Engineer: The target is anti-sigma F factor: MENEIKMTFLSKKCNIAVIRNMLGAMLVDNNPTITFINEVKTIVSEAVTNAIVHGYENMDDKYIDLNIKVDSSCISIDIIDCGIGIDDVEKAKEALFSTKSDEERSGLGFTIMEMFSDKMDVISKPNEGTHLHIEKKW

The starting binder is a nanobody: QVQLQESGGGLVQAGGSLRLSCAASGSISDIYIMTWYRQAPGKQREWVATMTMFGGTRYASSVEGRFTLSRDNAKNTVYLQMNSLKPEDTAVYYCNLRQYLEDYWGQGTQVTVSS

In silico complex, binder last:
């Protein structure tokens, strides 16, 4: 079953629950397993959290763009912010890496997103924001 | 393939205004980020402002409140409205479009602000 939703929403943490509920409704006709849908919700929760916390430094008056496409083979998810970006994407993917002071770690959640997905691309440069592209096969 | 064309630069007196345009043509994705940079002679390229596909924006502190991004979807064009211009805004202004792994640049348009 093919479908597509494009949306933009404020960088408020309460919107994470809104997006998770929308995913449940959007995917119902594809009859996903409970595991599949929980993994998709986890991916989106981590991705939106990254945009709010890392990208926008917890500012809640910025916008996050989300595009979700569904076809017979996979779900594709794109999350975009115009925040501060990531200088070294490969280094930021490391579980122990921190881009802040010794006493603070940036929890970007890339490991769990990569674990739950079939494809994950992180496209980012400083001040150009971050684009996260994720695919998961049925 | 995407082509970008900046326009709208010129000579203006301090305190004046200009509107730059970045017109995109070619295979433009649903998902992109547009960024303006500027480069003054002898200086490094400087980030000015960024816009996402649905119009989210962020500005460098040096221009915030004076510069405004906008978009005309029918023309595939992003605008940079520059108000209250200062001599230190003098630079070549470049637009950049990033769509997925693809990165495109315009040729640049000169902005000169006289004192």
């Amino acid at each position: 079953m093919e479908n597509e939703i494009k949306m933009t929403f404020l960088s408020k943490k309460c919107n994470i629950a809104v997006i998770r509920n929308m995913l449940g409704a959007m995917l119902v006709d594809n009859n996903p397993t409970i595991t599949f849908i929980n993994e998709v919700k986890t991916i989106v929760s981590e991705a939106v959290t990254n945009a709010i916390v890392h990208g926008y430094e917890n500012m809640d008056d910025k916008y996050i763009d989300l595009n979700i496409k569904v076809d017979s083979s996979c779900i594709s998810i794109d999350i975009i912010d115009c925040g501060i970006g990531i200088d070294d994407v490969e280094k930021a993917k490391e579980a122990l890496f921190s881009t802040k002071s010794d006493e603070e770690r940036s929890g970007l959640g890339f490991t769990i997103m990569e674990m739950f997905s079939d494809k994950m691309d992180v496209i980012s440069k400083p001040n150009e924001g971050t684009h996260l592209h994720i695919e998961k096969k049925w | 393939q995407v082509q970008l064309q900046e326009s709208g630069g010129g000579l203006v007196q301090a305190g004046g205004s200009l509107r730059l345009s970045c017109a995109a043509s070619g295979s433009i994705s649903d998902i992109y980020i547009m960024t303006w940079y500027r480069q003054a002679p002898g200086k490094q390229r400087e980030w000015v402002a960024t816009m996402t596909m649905f119009g989210g924006t962020r500005y460098a502190s040096s221009v915030e409140g004076r510069f405004t991004l906008s978009r005309d979807n029918a023309k595939n064009t992003v605008y940079l409205q520059m108000n209250s211009l200062k001599p230190e805004d003098t630079a070549v202004y470049y637009c950049n479009l990033r769509q997925y792994l693809e990165d495109y640049w315009g040729q640049g348009t000169q902005v000169t602000v006289s004192s």

Where does it sit?

Analyst: On target strands carrying K6, D65, I80, D121 and H133, and on loops around C82 and N127. Numbering runs sequentially along each chain, without an antibody scheme. All structures and binding changes here are computed, not measured.

Engineer: Binder Y100 hydrogen-bonds to target K119 and D121 and lies against I123 and H133. Binder D103 forms a salt bridge with target K125, near E128. What happens to binding with Y100R+D103E?

Analyst: It likely drops sharply, and no reliable pose emerges. Either replacement could be responsible.

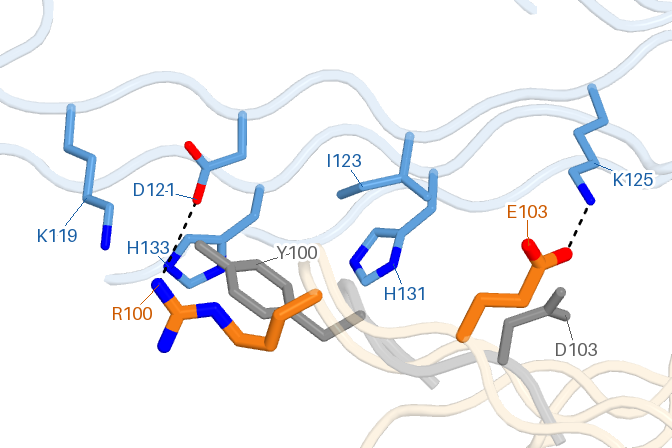
Y100R+D103E near target K119, D121 and K125, with old side chains gray, new ones orange and target residues blue. Here and below, any dashes link polar atoms that lie close in one sampled model; the description keeps to bonds found in a majority of the models.

Engineer: Take Y100L alone, replacing that same tyrosine. Up, down or flat?

Analyst: Far down, in the prediction, with no dependable pose. Leucine lacks both the ring and the hydroxyl, so this site probably needs more than a greasy side chain.

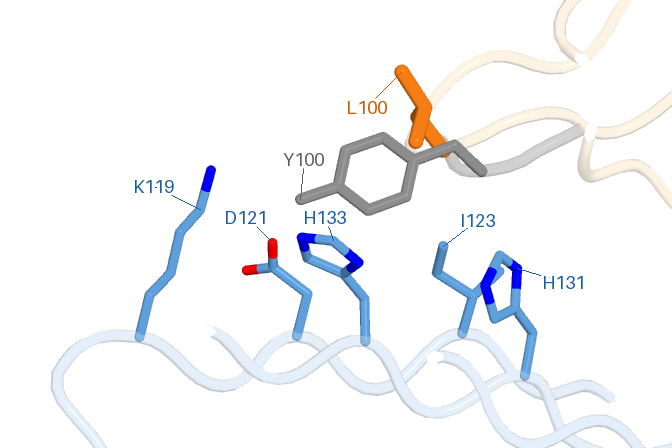
Y100L near target D121, I123 and H133.

Engineer: Binder T50 touches target C82 and E128 and hydrogen-bonds to the N127 backbone. Does T50E help, hurt or do neither?

Analyst: It is predicted to hurt badly, leaving placement uncertain. A longer, acidic side chain may crowd this spot and repel target E128.

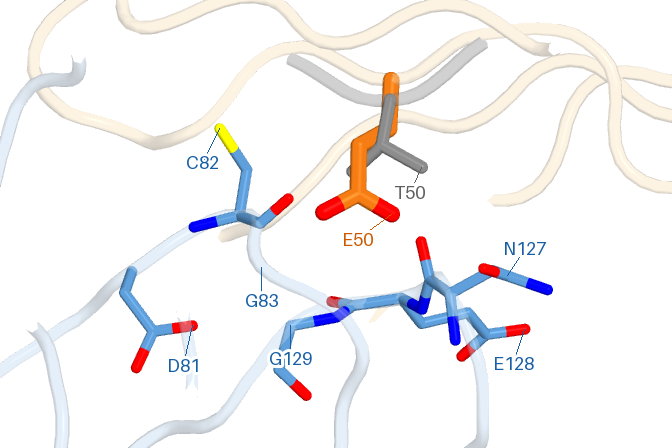
T50E overlaid on the earlier pose, near target C82, N127 and E128.

Engineer: Binder G56 grazes target Y63 and C82. Binder R58 rests on target C82, G83 and I84, hydrogen-bonding to the C82 and G83 backbones and to N127. Would G56E+R58M hurt the grip?

Analyst: Yes, modelled binding weakens greatly, with no convincing pose. Methionine cannot supply arginine's hydrogen bonds, though the glutamate may contribute too.

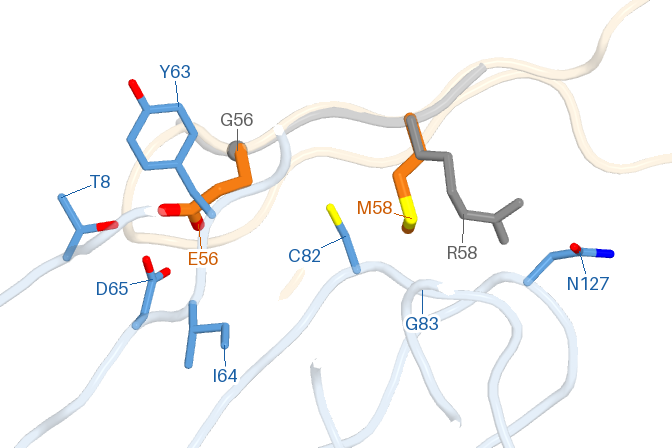
G56E+R58M overlaid on the earlier pose, near target Y63, C82 and N127.

Engineer: Binder R98 contacts target I123 and K125 and forms a salt bridge with E128, while binder D103 pairs with target K125. Does R98H+D103G hold more tightly?

Analyst: Seemingly not; its predicted grip loosens drastically and the pose is unresolved. Giving up both charge pairs is a plausible cause.

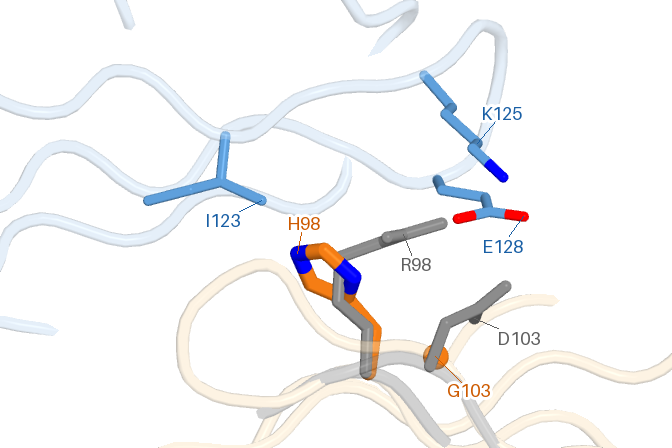
R98H+D103G overlaid on the earlier pose, near target I123, K125 and E128.

Engineer: Binder T52 hydrogen-bonds to target D65 and touches I80 and C82. What happens with T52F+R58G, which also replaces the arginine on the target's C82 loop?

Analyst: Binding likely falls steeply, with no trustworthy pose. Both positions lose side-chain hydrogen bonding, and their effects cannot be separated.

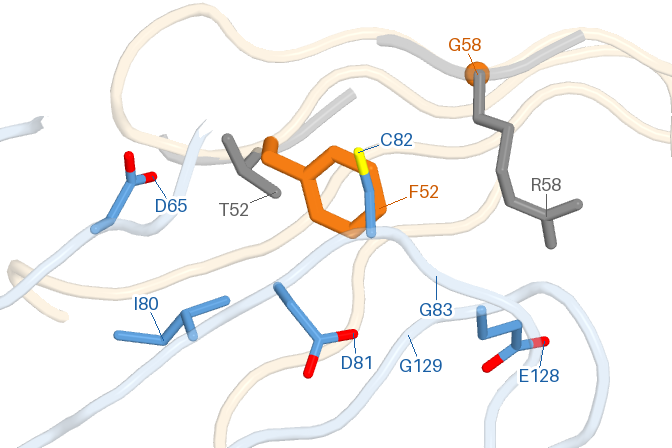
T52F+R58G overlaid on the earlier pose, near target D65, I80 and C82.

Engineer: Binder I33 leans on target I80. Up, down or flat after I33T?

Analyst: Predicted binding is far down, and the placement is doubtful. Smaller, polar threonine probably covers that hydrophobic residue poorly.

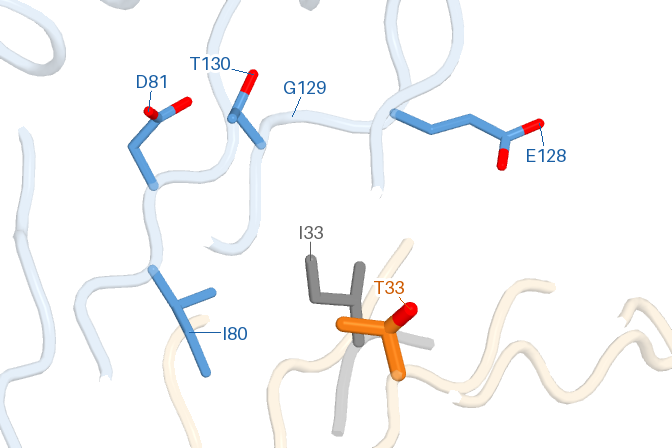
I33T near target I80 and E128.

Engineer: Consider G56L+R98S, replacing the glycine skimming target Y63 and C82 and the arginine paired with target E128. How does it rate?

Analyst: It is expected to hurt severely, and no clear pose forms. Serine cannot keep the salt bridge, and leucine may strain the binder's loop.

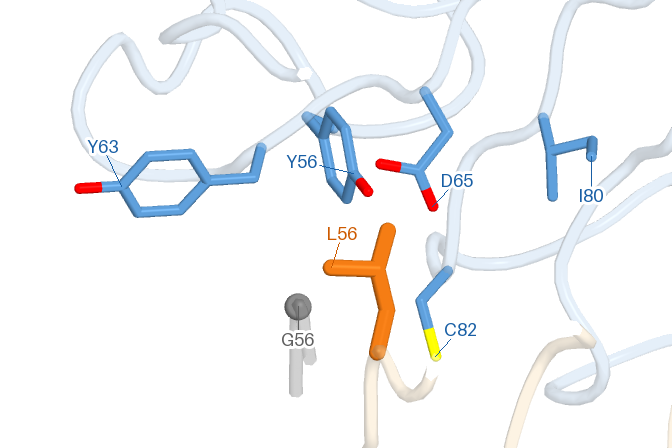
G56L near target Y63, D65 and C82.

Engineer: Binder D30, in CDR1, forms a salt bridge with target K6 but sits near E4. Would D30S hurt the grip?

Analyst: No, it is predicted to improve it. Serine only brushes target K6, so relieving repulsion from E4 may outweigh the lost bridge. This mutant becomes the best design so far, and D30S carries forward.

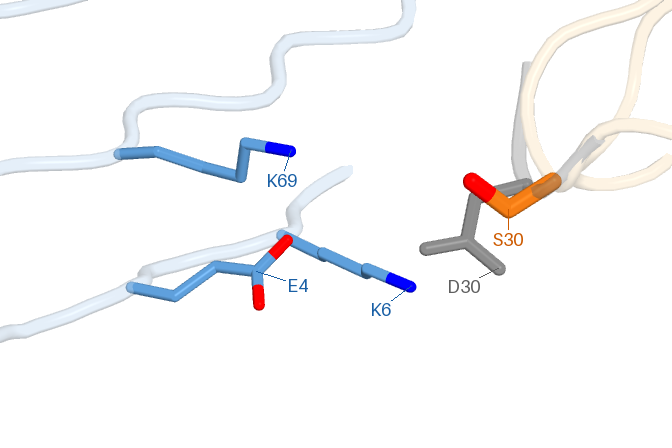
D30S near target E4 and K6.

Engineer: With R98Y added, replacing the arginine beside target I123, K125 and E128, does it hold more tightly?

Analyst: Seemingly not; the modelled grip is far looser, with no settled pose. This single replacement suggests that the positive charge facing target E128 matters.

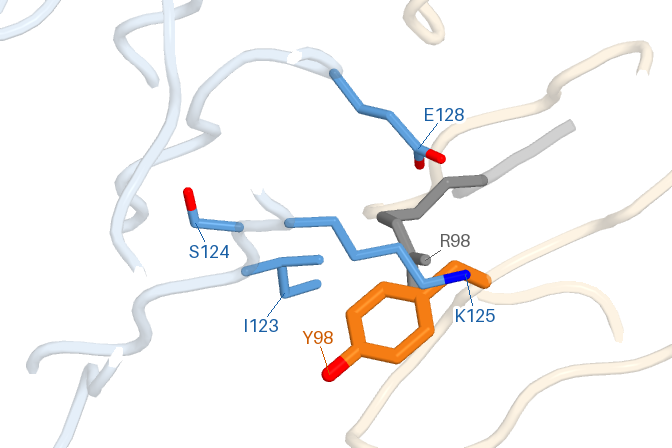
R98Y near target I123, K125 and E128.

Engineer: Binder I31 now contacts target D78 and I80, and binder Y100 meets target D121, I123 and H133. What happens with I31V+Y100L?

Analyst: Binding likely drops heavily, without a reliable pose. Y100L did that alone, so this says little about the valine.

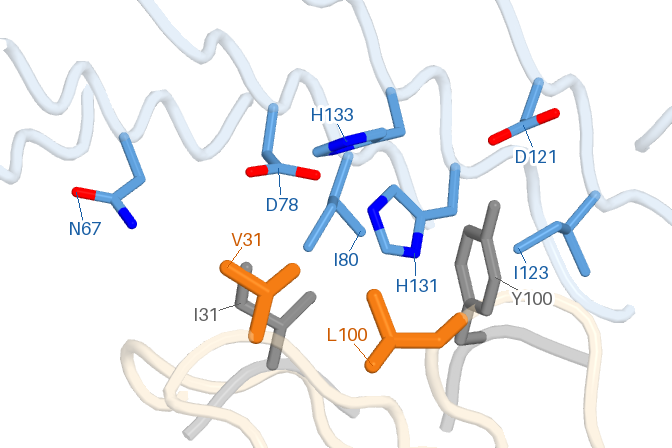
I31V+Y100L near target D78, I80, D121 and H133.

Engineer: Then take I31V alone, at that contact with target D78 and I80. Up, down or flat?

Analyst: Down, by prediction, though less steeply. Valine keeps target I80 and touches H131 but loses D78. Isoleucine's extra carbon probably fills the space better.

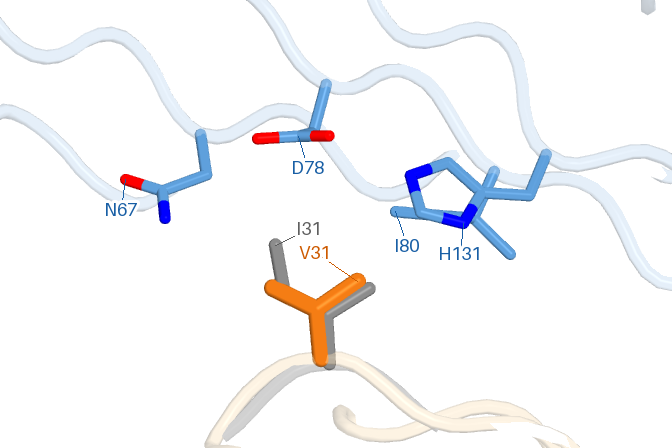
I31V near target D78, I80 and H131.

Engineer: Binder S30 skims target K6, beside I31 on target D78 and I80. Does S30H+I31E help or hurt?

Analyst: It hurts greatly in the prediction. The binder adopts a different pose, where H30 finds no steady contact and E31 forms a salt bridge with target R20. Glutamate may be unwelcome beside target D78 and I80, though its effect is not isolated.

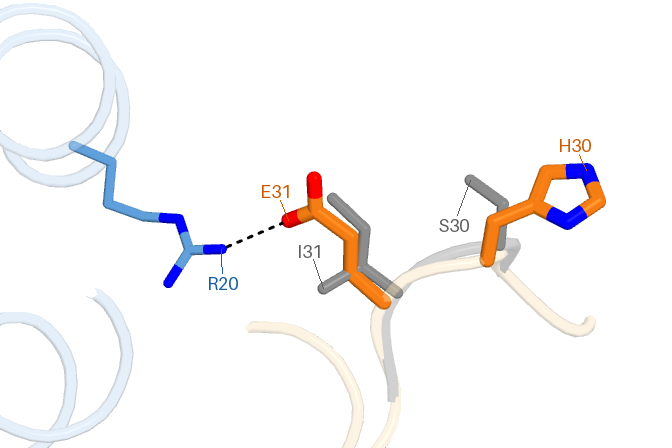
S30H+I31E with the binders superimposed, showing target R20.

Engineer: In CDR3, binder L101 hardly reaches target I123, and binder D103 pairs with target K125. Would L101R+D103E hurt the grip?

Analyst: No, predicted binding improves greatly. R101 gains a salt bridge with target D121, while E103 loses the K125 bridge and lies near the like-charged E128. The new charge pair is a plausible reason, but neither replacement is tested alone. Both join D30S in the best design so far.

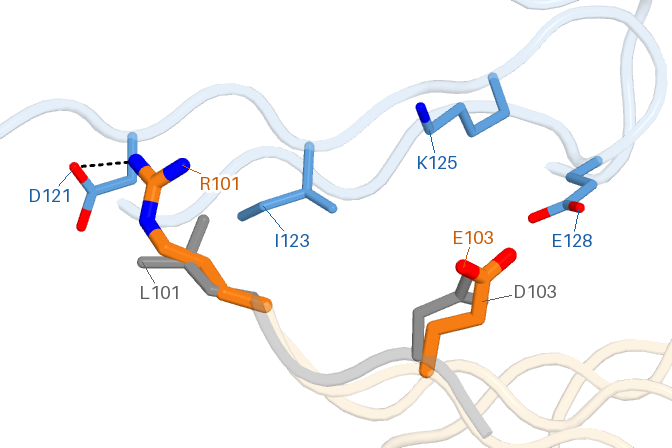
L101R+D103E near target D121, K125 and E128.

Engineer: Binder F54 lies across target K6, M7, T8 and D65, and its backbone hydrogen-bonds to D65. Does F54D hold more tightly?

Analyst: Seemingly not; the computed grip weakens sharply and the pose is uncertain. Aspartate gives up a broad packing surface and probably repels target D65.

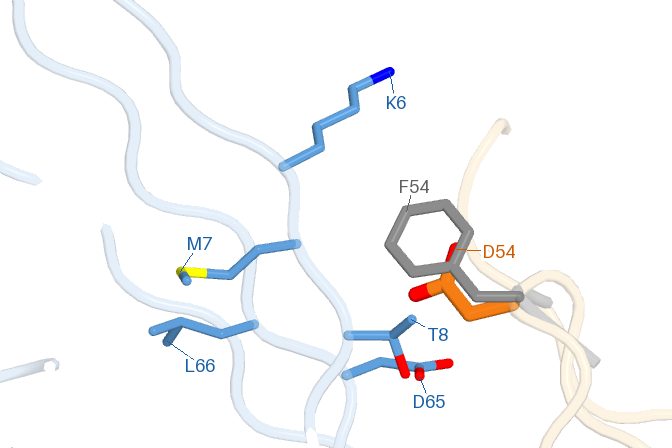
F54D overlaid on the earlier pose, near target K6, T8 and D65.

Engineer: Binder R58 still bonds to target C82, G83 and N127, and binder R98 pairs with target E128. What happens with R58E+R98Y?

Analyst: Binding likely plunges, with no credible pose. R98Y was already damaging alone, so the glutamate's share is unknown.

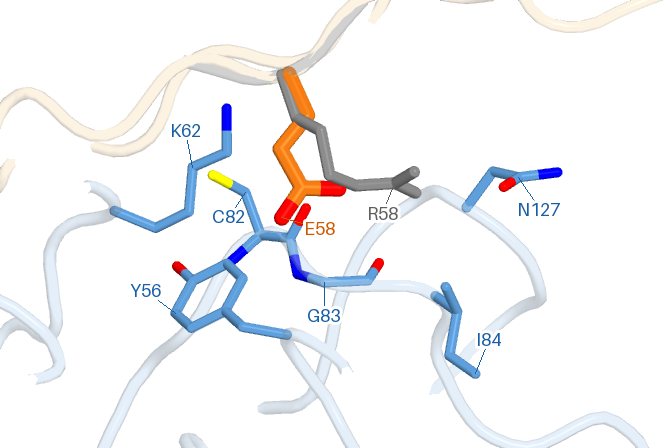
R58E overlaid on the earlier pose, near target C82, G83 and N127.

Engineer: And R58G alone, at those same target loops: up, down or flat?

Analyst: Far down, as predicted here, with no firm placement. Glycine removes the side chain's packing and hydrogen bonds, a loss that may also explain the other mutants at this position.

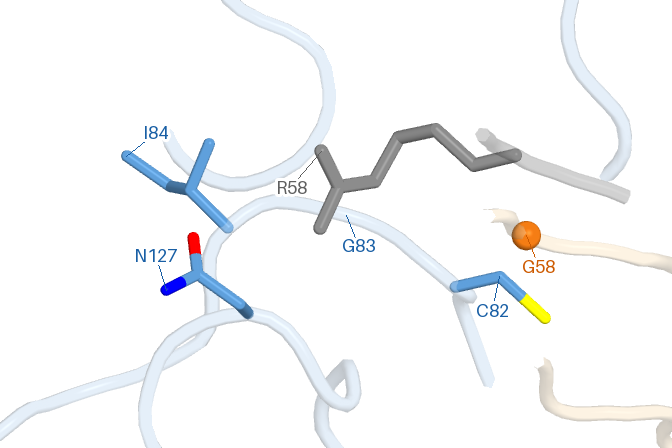
R58G near target C82, G83, I84 and N127.

Engineer: Binder T50 sits by target C82, N127 and E128, and binder F54 covers target K6 through T8 and D65. How does T50F+F54M rate?

Analyst: It is expected to hurt badly, yielding no dependable pose. Phenylalanine may be too bulky at 50, or methionine may pack less well than the ring at 54.

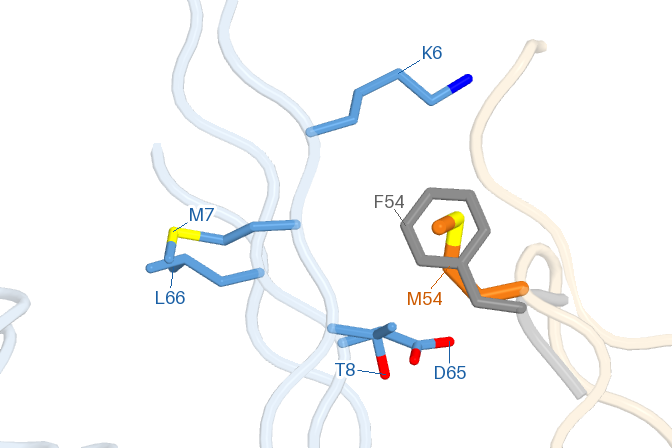
F54M near target K6, M7, T8 and D65.

Engineer: Which design comes out best overall?

Analyst: D30S+L101R+D103E, predicted to bind far better than the start, with a confidently modelled interface: QVQLQESGGGLVQAGGSLRLSCAASGSISSIYIMTWYRQAPGKQREWVATMTMFGGTRYASSVEGRFTLSRDNAKNTVYLQMNSLKPEDTAVYYCNLRQYREEYWGQGTQVTVSS

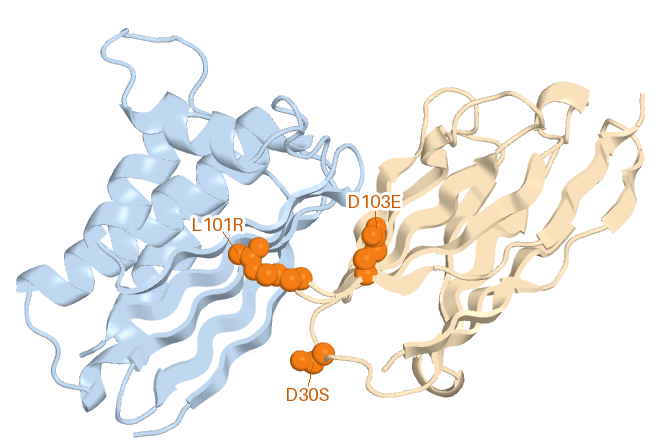
The final complex, with the target pale blue, the binder pale orange and side chains differing from the start as orange spheres.

Engineer: What does this target want from a binder?

Analyst: The predictions favor hydrophobic cover on its strands: binder I31 and I33 on target I80, F54 across target K6 through T8, and Y100 on target I123 and H133, hydrogen-bonded to D121. They favor arginine at binder 58 for the target's C82 and N127 loops, and at 98 for target E128. Small, hydrogen-bonding threonines suit binder 50 and 52, though the evidence at 52 comes only from a double replacement.

The predicted gains come from positions that make lighter contact: neutral serine at binder 30, and arginine at 101, reaching target D121, together with glutamate at 103. The predictions argue against shrinking the isoleucines, giving up the aromatic rings, removing R58 or R98, or placing acids at binder 50 and 54, beside target E128 and D65.